Mutations at the interface of an antibody Fv with ribosome recycling factor

Ribosome recycling factor is a bacterial protein that helps to disassemble the ribosome after translation has ended. The target, which may be a single domain of it, had the sequence: MTEERRHQLVKQVSEKVEEARIAMRNIRQDALKDAKRMKDNKELSEDDLKRVEKEIDGLMSKMQAQIDEAFKAKEKDVLTV

The site was a helical surface rich in charged and polar side chains. The binder was an antibody Fv, comprising the variable domains of a heavy chain (HC) and a light chain (LC), and it began as: VH: QVQLVQSGAEVKKPGASVKVSCKASGYTFTKYEMNWVRQAPGQGLEWMGLIYAKIGRTNYAQKLQGRVTMTTDTSTSTAYMELRSLRSDDTAVYYCARLEARGPGNYWGQGTLVTVSS VL: DIQMTQSPSSLSASVGDRVTITCKASQNINDDLGWYQQKPGKAPKRLIYSAYTLQSGVPSRFSGSGSGTEFTLTISNLQPEDFATYYCQQLFFPPLTFGQGTKLEIK

In silico complex, binder last:
Amino acid sequence: MTEERRHQLVKQVSEKVEEARIAMRNIRQDALKDAKRMKDNKELSEDDLKRVEKEIDGLMSKMQAQIDEAFKAKEKDVLTV
Amino acid sequence: QVQLVQSGAEVKKPGASVKVSCKASGYTFTKYEMNWVRQAPGQGLEWMGLIYAKIGRTNYAQKLQGRVTMTTDTSTSTAYMELRSLRSDDTAVYYCARLEARGPGNYWGQGTLVTVSS
Amino acid sequence: DIQMTQSPSSLSASVGDRVTITCKASQNINDDLGWYQQKPGKAPKRLIYSAYTLQSGVPSRFSGSGSGTEFTLTISNLQPEDFATYYCQQLFFPPLTFGQGTKLEIK
């Protein structure tokens, strides 16, 4: 595999990572909207909504960190001779 | 090469609307979010919102909710930002930008001056 | 919404100095922070992404550190071209807010 090919693969992986991060932001937005709707329908209290929002953000933070770590590992593997 | 080219400067009166365009080239337009950022004279950078071209999903700054609409035309790789009910404090340079959180991509348009005066 | 509080708002320094600018996020943003330099009449130029990774072509006298809620931009051995306004931005979740800026002026 040529060095040019390796850098092309890193670029392709980076694009997939960015796509994954955007998808997670969309999932977060949908989850927050659903939680707000449940509060408005009195299925959740105001305190329940705040707790759920915090849990959603915590999960998204963990998943983003996992994606970032996987990318760093793959980038290193692809660029190592 | 990634390039973002914006429409030209505009002069508007209070109460009018403005629509700024941003033509993208050098990348797959639908894979990335397009951000809009403005800067009033002598002031800091203010994030206005973004649009994800693949599905048309938007996020707006709460301050601008109800006055701003962001759209795309994927056939021309062009993003649009429309700001309605203009006020004098909307006078600013408006930028489009492709911003990556964890990657090196950071691309800005040249800016579009919008002046709102009586 | 995630608020970004940047300090100081302005700073005077001499060529050759080492300066530090801080940015605090109102909640955890992992490492999803960028540092920008802006000169009058120009679009912002990003210097650092992922809190600590230099953009290509940025001099090594610029460095970033921090994670979570507190972040620092350090400029060592200040040069005449470094006198500008600096911004942080969180890129974690929308709204993708900027700090209010730090104007770095020549003493």

All structures and binding outcomes described here were predicted computationally, and none was measured. Residues are numbered sequentially along each chain; those marked HC or LC belong to the binder, and all others to the target.

In the starting model, HC E33, HC R57, HC R102 and LC D32 formed salt bridges with R25, D30, D68 and R21, respectively. Aromatic residues supplied much of the packing: HC Y32 lay against E18, HC Y52 against I22, LC F92 against S61 and Q64, and LC F93 against R28, D57 and M60.

The first design, HC K54->W in CDR-H2, was disfavored by the calculation relative to the start. The lysine had only grazed E19, and the tryptophan found no lasting contact. A positive charge near this glutamate may have been useful even without a close pairing.

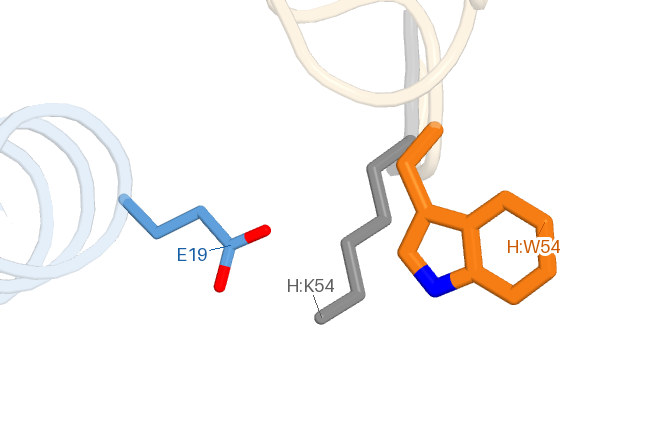
HC K54->W is shown beside target E19, with the old side chain in gray, the new one in orange and target residues in blue. In every panel, a dashed line is a polar contact in that particular model; the text counts only contacts that most of the models share.

With HC Y52->V and LC F93->W together, the modelled interface deteriorated. The valine still lay against I22, and the tryptophan kept the contacts with R28, D57 and M60 while adding Q64. HC K31 also gained a salt bridge with E19, so the contacts did not explain the decline.

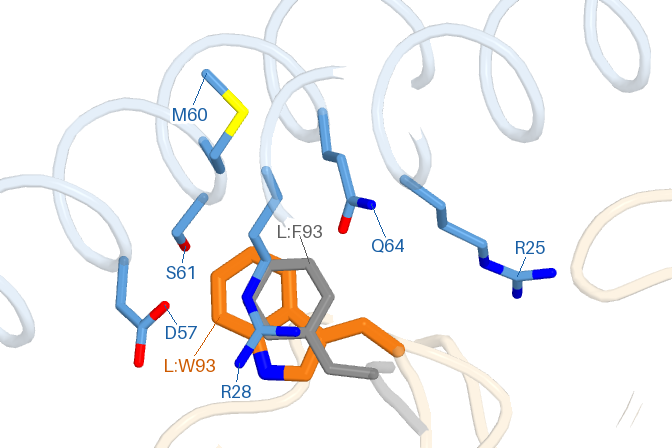
LC F93->W is shown among target R25, R28, D57, M60, S61 and Q64.

HC K31->M in CDR-H1 left the prediction essentially unchanged. The lysine had brushed E15 and I22, and the methionine met E19 and I22 just as lightly, as might be expected at the rim of an interface. The starting sequence remained the best design so far.

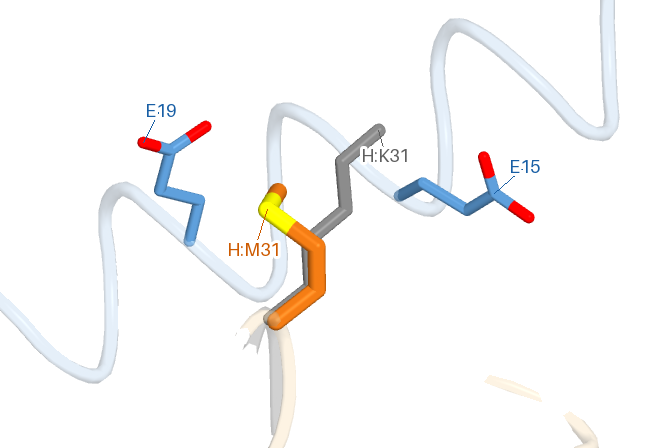
HC K31->M is shown near target E15 and E19.

The calculation disfavored LC N30->Y in CDR-L1. The asparagine had hydrogen-bonded to S61, including its backbone. The tyrosine could not be placed with confidence, so the loss of a compact polar fit was only a possible explanation.

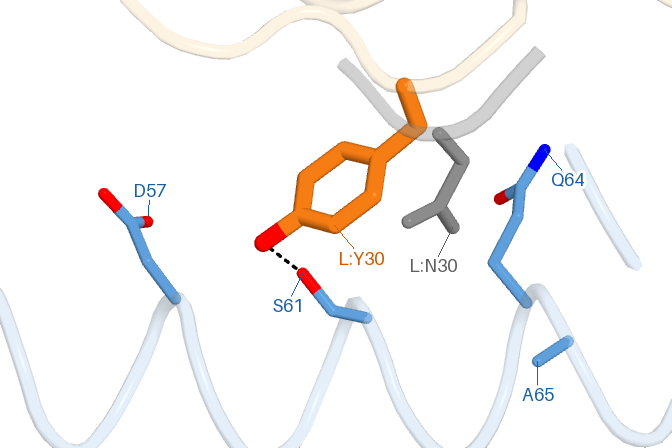
LC N30->Y is shown with target D57, S61, Q64 and A65.

When HC E33->V was combined with LC F93->M, the modelled interface deteriorated sharply. The glutamate had paired with R25 and rested on I22, while the phenylalanine had covered R28, D57 and M60. Neither replacement had a reliable position in the model. Valine cannot form a salt bridge and methionine lacks a flat ring, but the cost of each could not be separated.

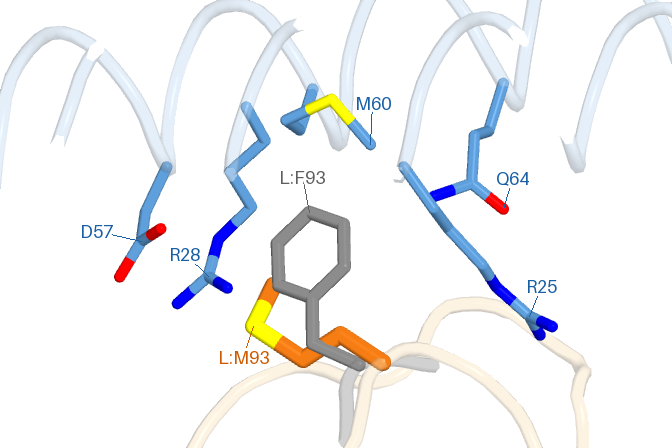
LC F93->M is shown with target R25, R28, D57, M60 and Q64.

A design carrying HC E100->S and HC P104->Y, both in CDR-H3, was favored by the calculation. The glutamate had pressed its negative charge close to E18, which the serine touched only lightly. The proline had made no lasting contact, whereas the tyrosine reached V10, K11 and S14. Relief of repulsion and a wider packing surface were both plausible causes, and the gain came despite hydrogen bonds lost elsewhere. Both mutations were carried forward in the new best design so far.

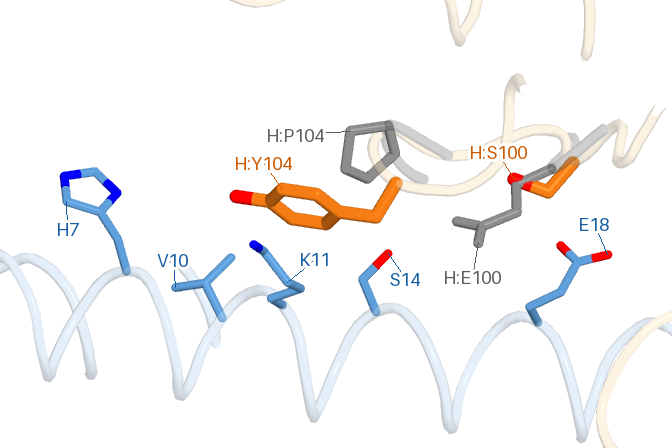
HC P104->Y and HC E100->S are shown with target H7, V10, K11, S14 and E18, the old binder overlaid on the new pose.

On this background, HC R57->Y with HC Y104->D was disfavored. In CDR-H2, the tyrosine lay against N26 and Q29 but lacked the arginine's salt bridge with D30 and its hydrogen bond to the N26 backbone. In CDR-H3, the aspartate gave up the packing against V10, K11 and S14. Either loss could have been responsible.

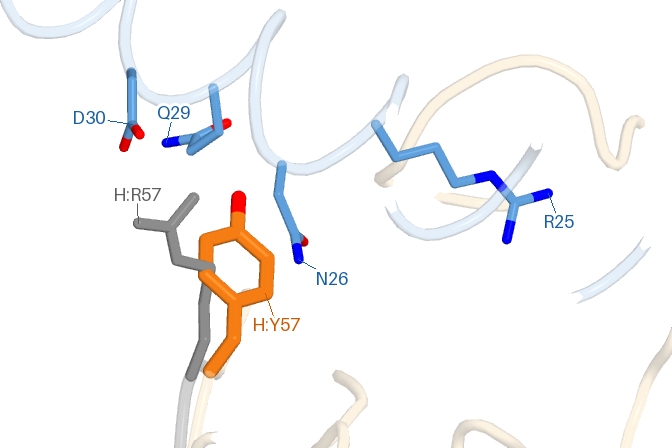
HC R57->Y is shown beside target R25, N26, Q29 and D30.

The calculation was indifferent to HC S100->G. Glycine, like serine, made only glancing contact with E18, which suggested that the hydroxyl group contributed little. The serine was retained.

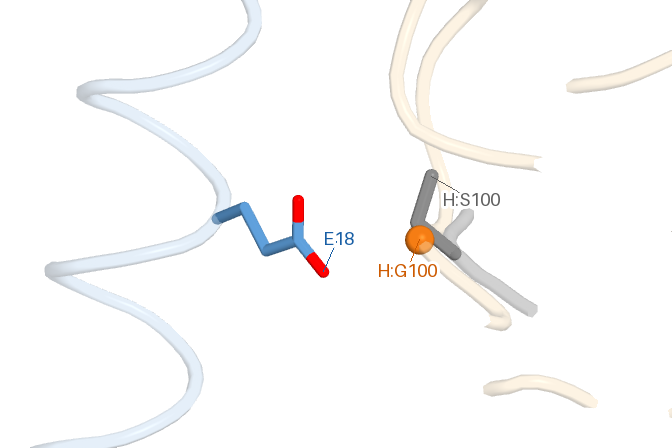
HC S100->G is shown next to target E18.

Pairing HC Y104->D with LC D32->F caused the modelled interface to deteriorate. The new aspartate again failed to engage the target. The phenylalanine lay against R21 and Q64 but could not keep the salt bridge with R21, and neighboring LC N28 and LC N30 lost hydrogen bonds to S61. With both chains altered, neither mutation could be blamed alone.

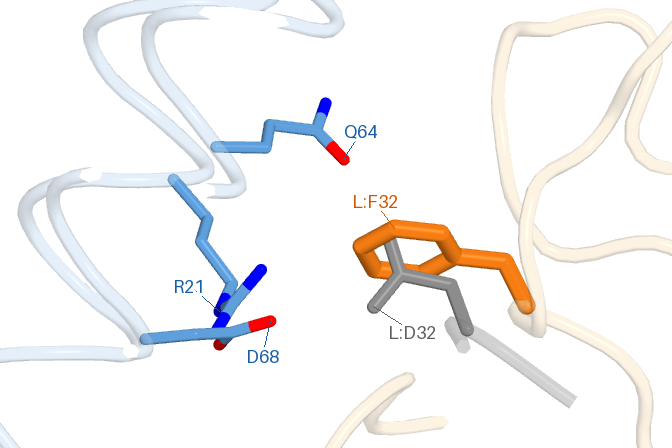
LC D32->F is shown with target R21, Q64 and D68.

With LC F92->L alone, in CDR-L3, the modelled interface improved. The phenylalanine had rested on S61 and Q64, with a backbone hydrogen bond to Q64; the leucine stayed against Q64, but its backbone bonded to R25. The LC L91 backbone gained hydrogen bonds to R21 and R25, and LC F93 regained contact with M60, although CDR-L1 lost hydrogen bonds to S61. The smaller side chain probably allowed the loop to settle against the target's arginines. This became the best design so far.

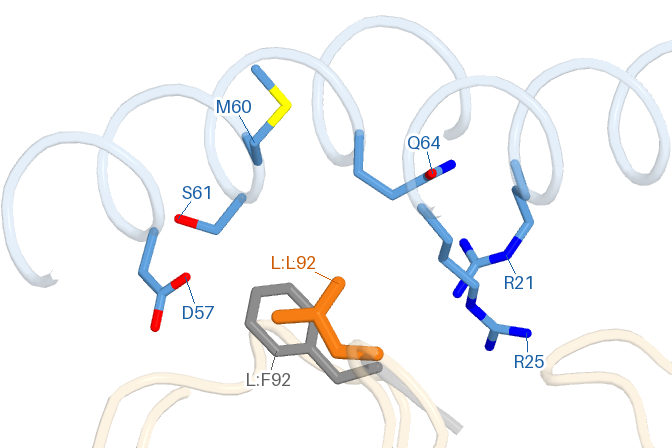
LC F92->L is shown among target R21, R25, D57, M60, S61 and Q64.

HC T58->H with HC S100->N made no appreciable difference, and neither was kept. HC position 58 bonded to Q29 through its backbone, which histidine did as readily as threonine. At HC position 100, a hydrogen bond to E18 gave way to packing, while the HC A101 backbone acquired a bond to the same glutamate.

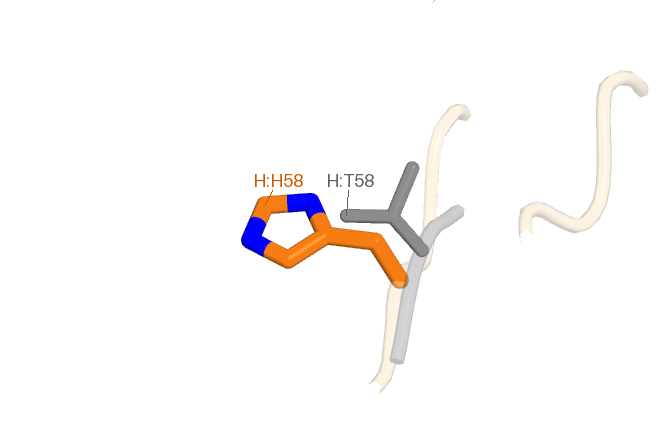
HC T58->H is shown with no target residue close enough to be drawn.

The design combining HC S100->I and LC L91->Y came out level with the best design so far. Isoleucine lay against E18 in place of the serine's hydrogen bond. Tyrosine preserved the backbone bonds to R21 and R25 and added packing against R21. The extra contact brought no predicted advantage, and the pair was set aside.

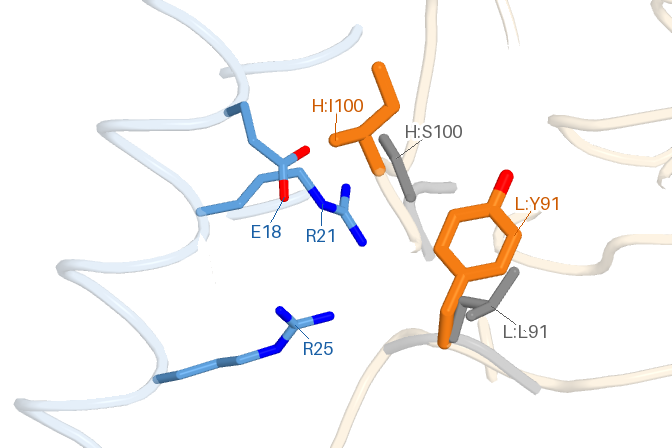
LC L91->Y and HC S100->I are shown with target E18, R21 and R25.

LC N30->Y, introduced on the current background, was disfavored by the calculation. This time the ring could be placed, against S61 and A65, but the hydrogen bond to the S61 backbone disappeared. So did the bond from LC Q27 to D57 and the contact of LC L92 with Q64. Both tests thus suggested that a small amide suited this position better than a bulky ring.

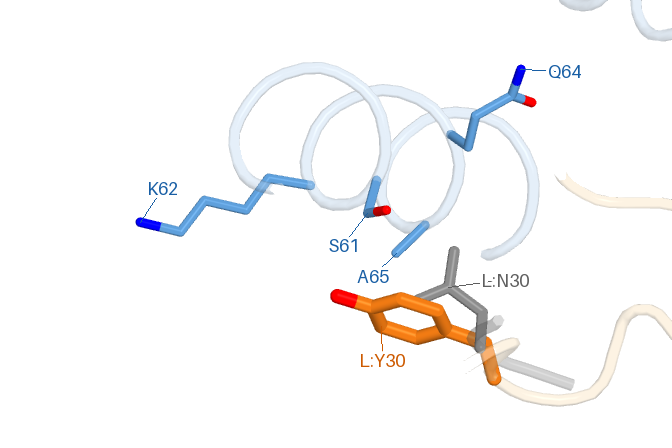
LC N30->Y is shown beside target S61, K62, Q64 and A65.

The modelled interface held steady with LC L91->D, which was not adopted. Aspartate kept the backbone hydrogen bonds to R21 and R25 and added a salt bridge with R21. As leucine, tyrosine and aspartate fared alike, this position appeared to act mainly through its backbone.

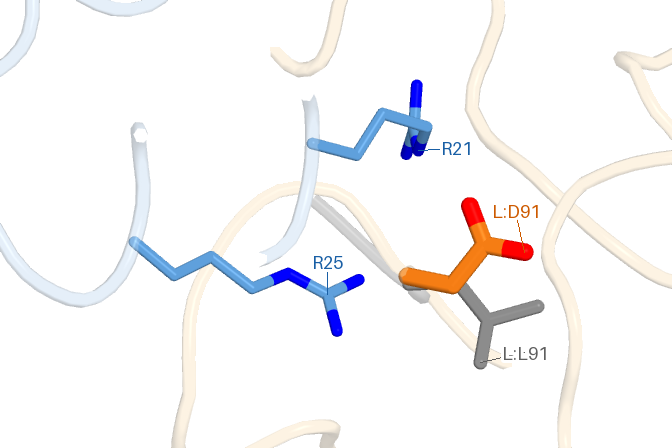
LC L91->D is shown with target R21 and R25.

HC R57->Y together with LC D32->Y was strongly disfavored. Both tyrosines were well engaged: the HC ring lay against N26 and Q29 and bonded to Q29, while the LC tyrosine hydrogen-bonded to R21, Q64 and D68. The salt bridges with D30 and R21 were gone, however, and neutral contacts apparently could not replace them on so charged a surface.

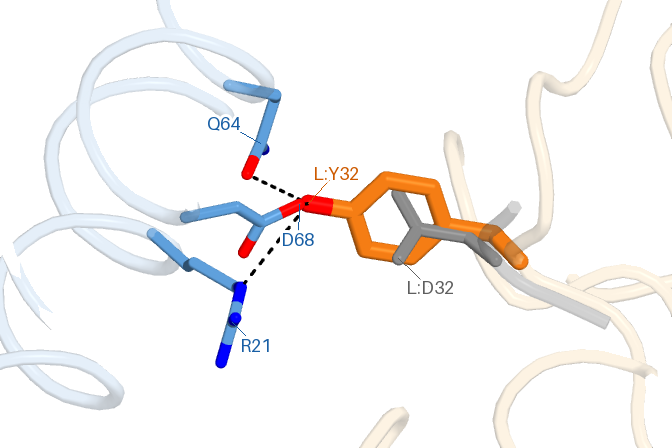
LC D32->Y is shown among target R21, Q64 and D68.

HC R102->A with HC Y104->I was neither favored nor disfavored, and the best design so far stood. The arginine, originally paired with D68, by now only grazed K72, so alanine, which made no lasting contact, gave up little. Isoleucine shifted the packing from K11 and S14 to S14, E15 and E18, suggesting that an aliphatic side chain could also serve here.

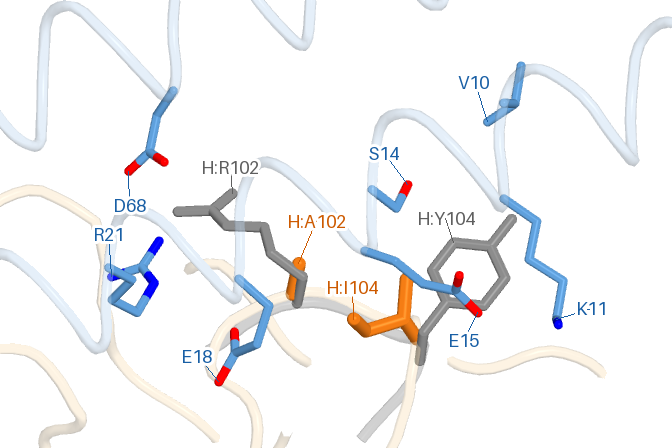
HC Y104->I and HC R102->A are shown with target V10, K11, S14, E15, E18, R21 and D68.

The best design overall therefore carried HC E100->S, HC P104->Y and LC F92->L. The calculation favored it over the start by a wide margin, although its interface was predicted with only moderate confidence. Its sequence was: VH: QVQLVQSGAEVKKPGASVKVSCKASGYTFTKYEMNWVRQAPGQGLEWMGLIYAKIGRTNYAQKLQGRVTMTTDTSTSTAYMELRSLRSDDTAVYYCARLSARGYGNYWGQGTLVTVSS VL: DIQMTQSPSSLSASVGDRVTITCKASQNINDDLGWYQQKPGKAPKRLIYSAYTLQSGVPSRFSGSGSGTEFTLTISNLQPEDFATYYCQQLLFPPLTFGQGTKLEIK

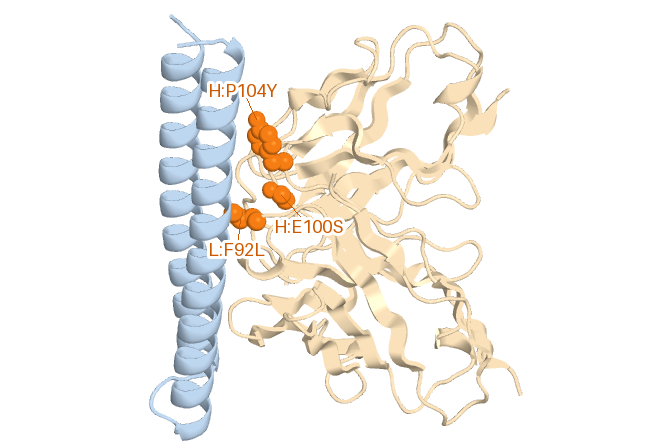
The whole final complex is shown with the target in pale blue, the binder in pale orange and the side chains that differ from the start as orange spheres.

Taken together, the predictions favored a binder that complemented the target's charges, with acidic residues at HC 33 and LC 32 facing R25 and R21, and basic residues at HC 57 and HC 54 facing D30 and E19. Every design that removed one of these charges was disfavored, though only HC 54 was tested alone. The preferred CDR-H3 combined an uncharged residue at HC 100, beside E18, with tyrosine or isoleucine at HC 104 against the helix around S14. On the light chain, the predictions favored asparagine at LC 30 and leucine at LC 92, with the CDR-L3 backbone bonded to R21 and R25. Phenylalanine at LC 93 supplied packing around M60, although its alternatives were tried only in pairs.

HC 31, HC 58, HC 102 and LC 91 tolerated the substitutions tried without benefiting from them. The features to avoid, on this computed evidence, were acidic residues at HC 100 or HC 104, a bulky ring at LC 30 and the exchange of established salt bridges for aromatic packing, even where the ring appeared to touch more of the target.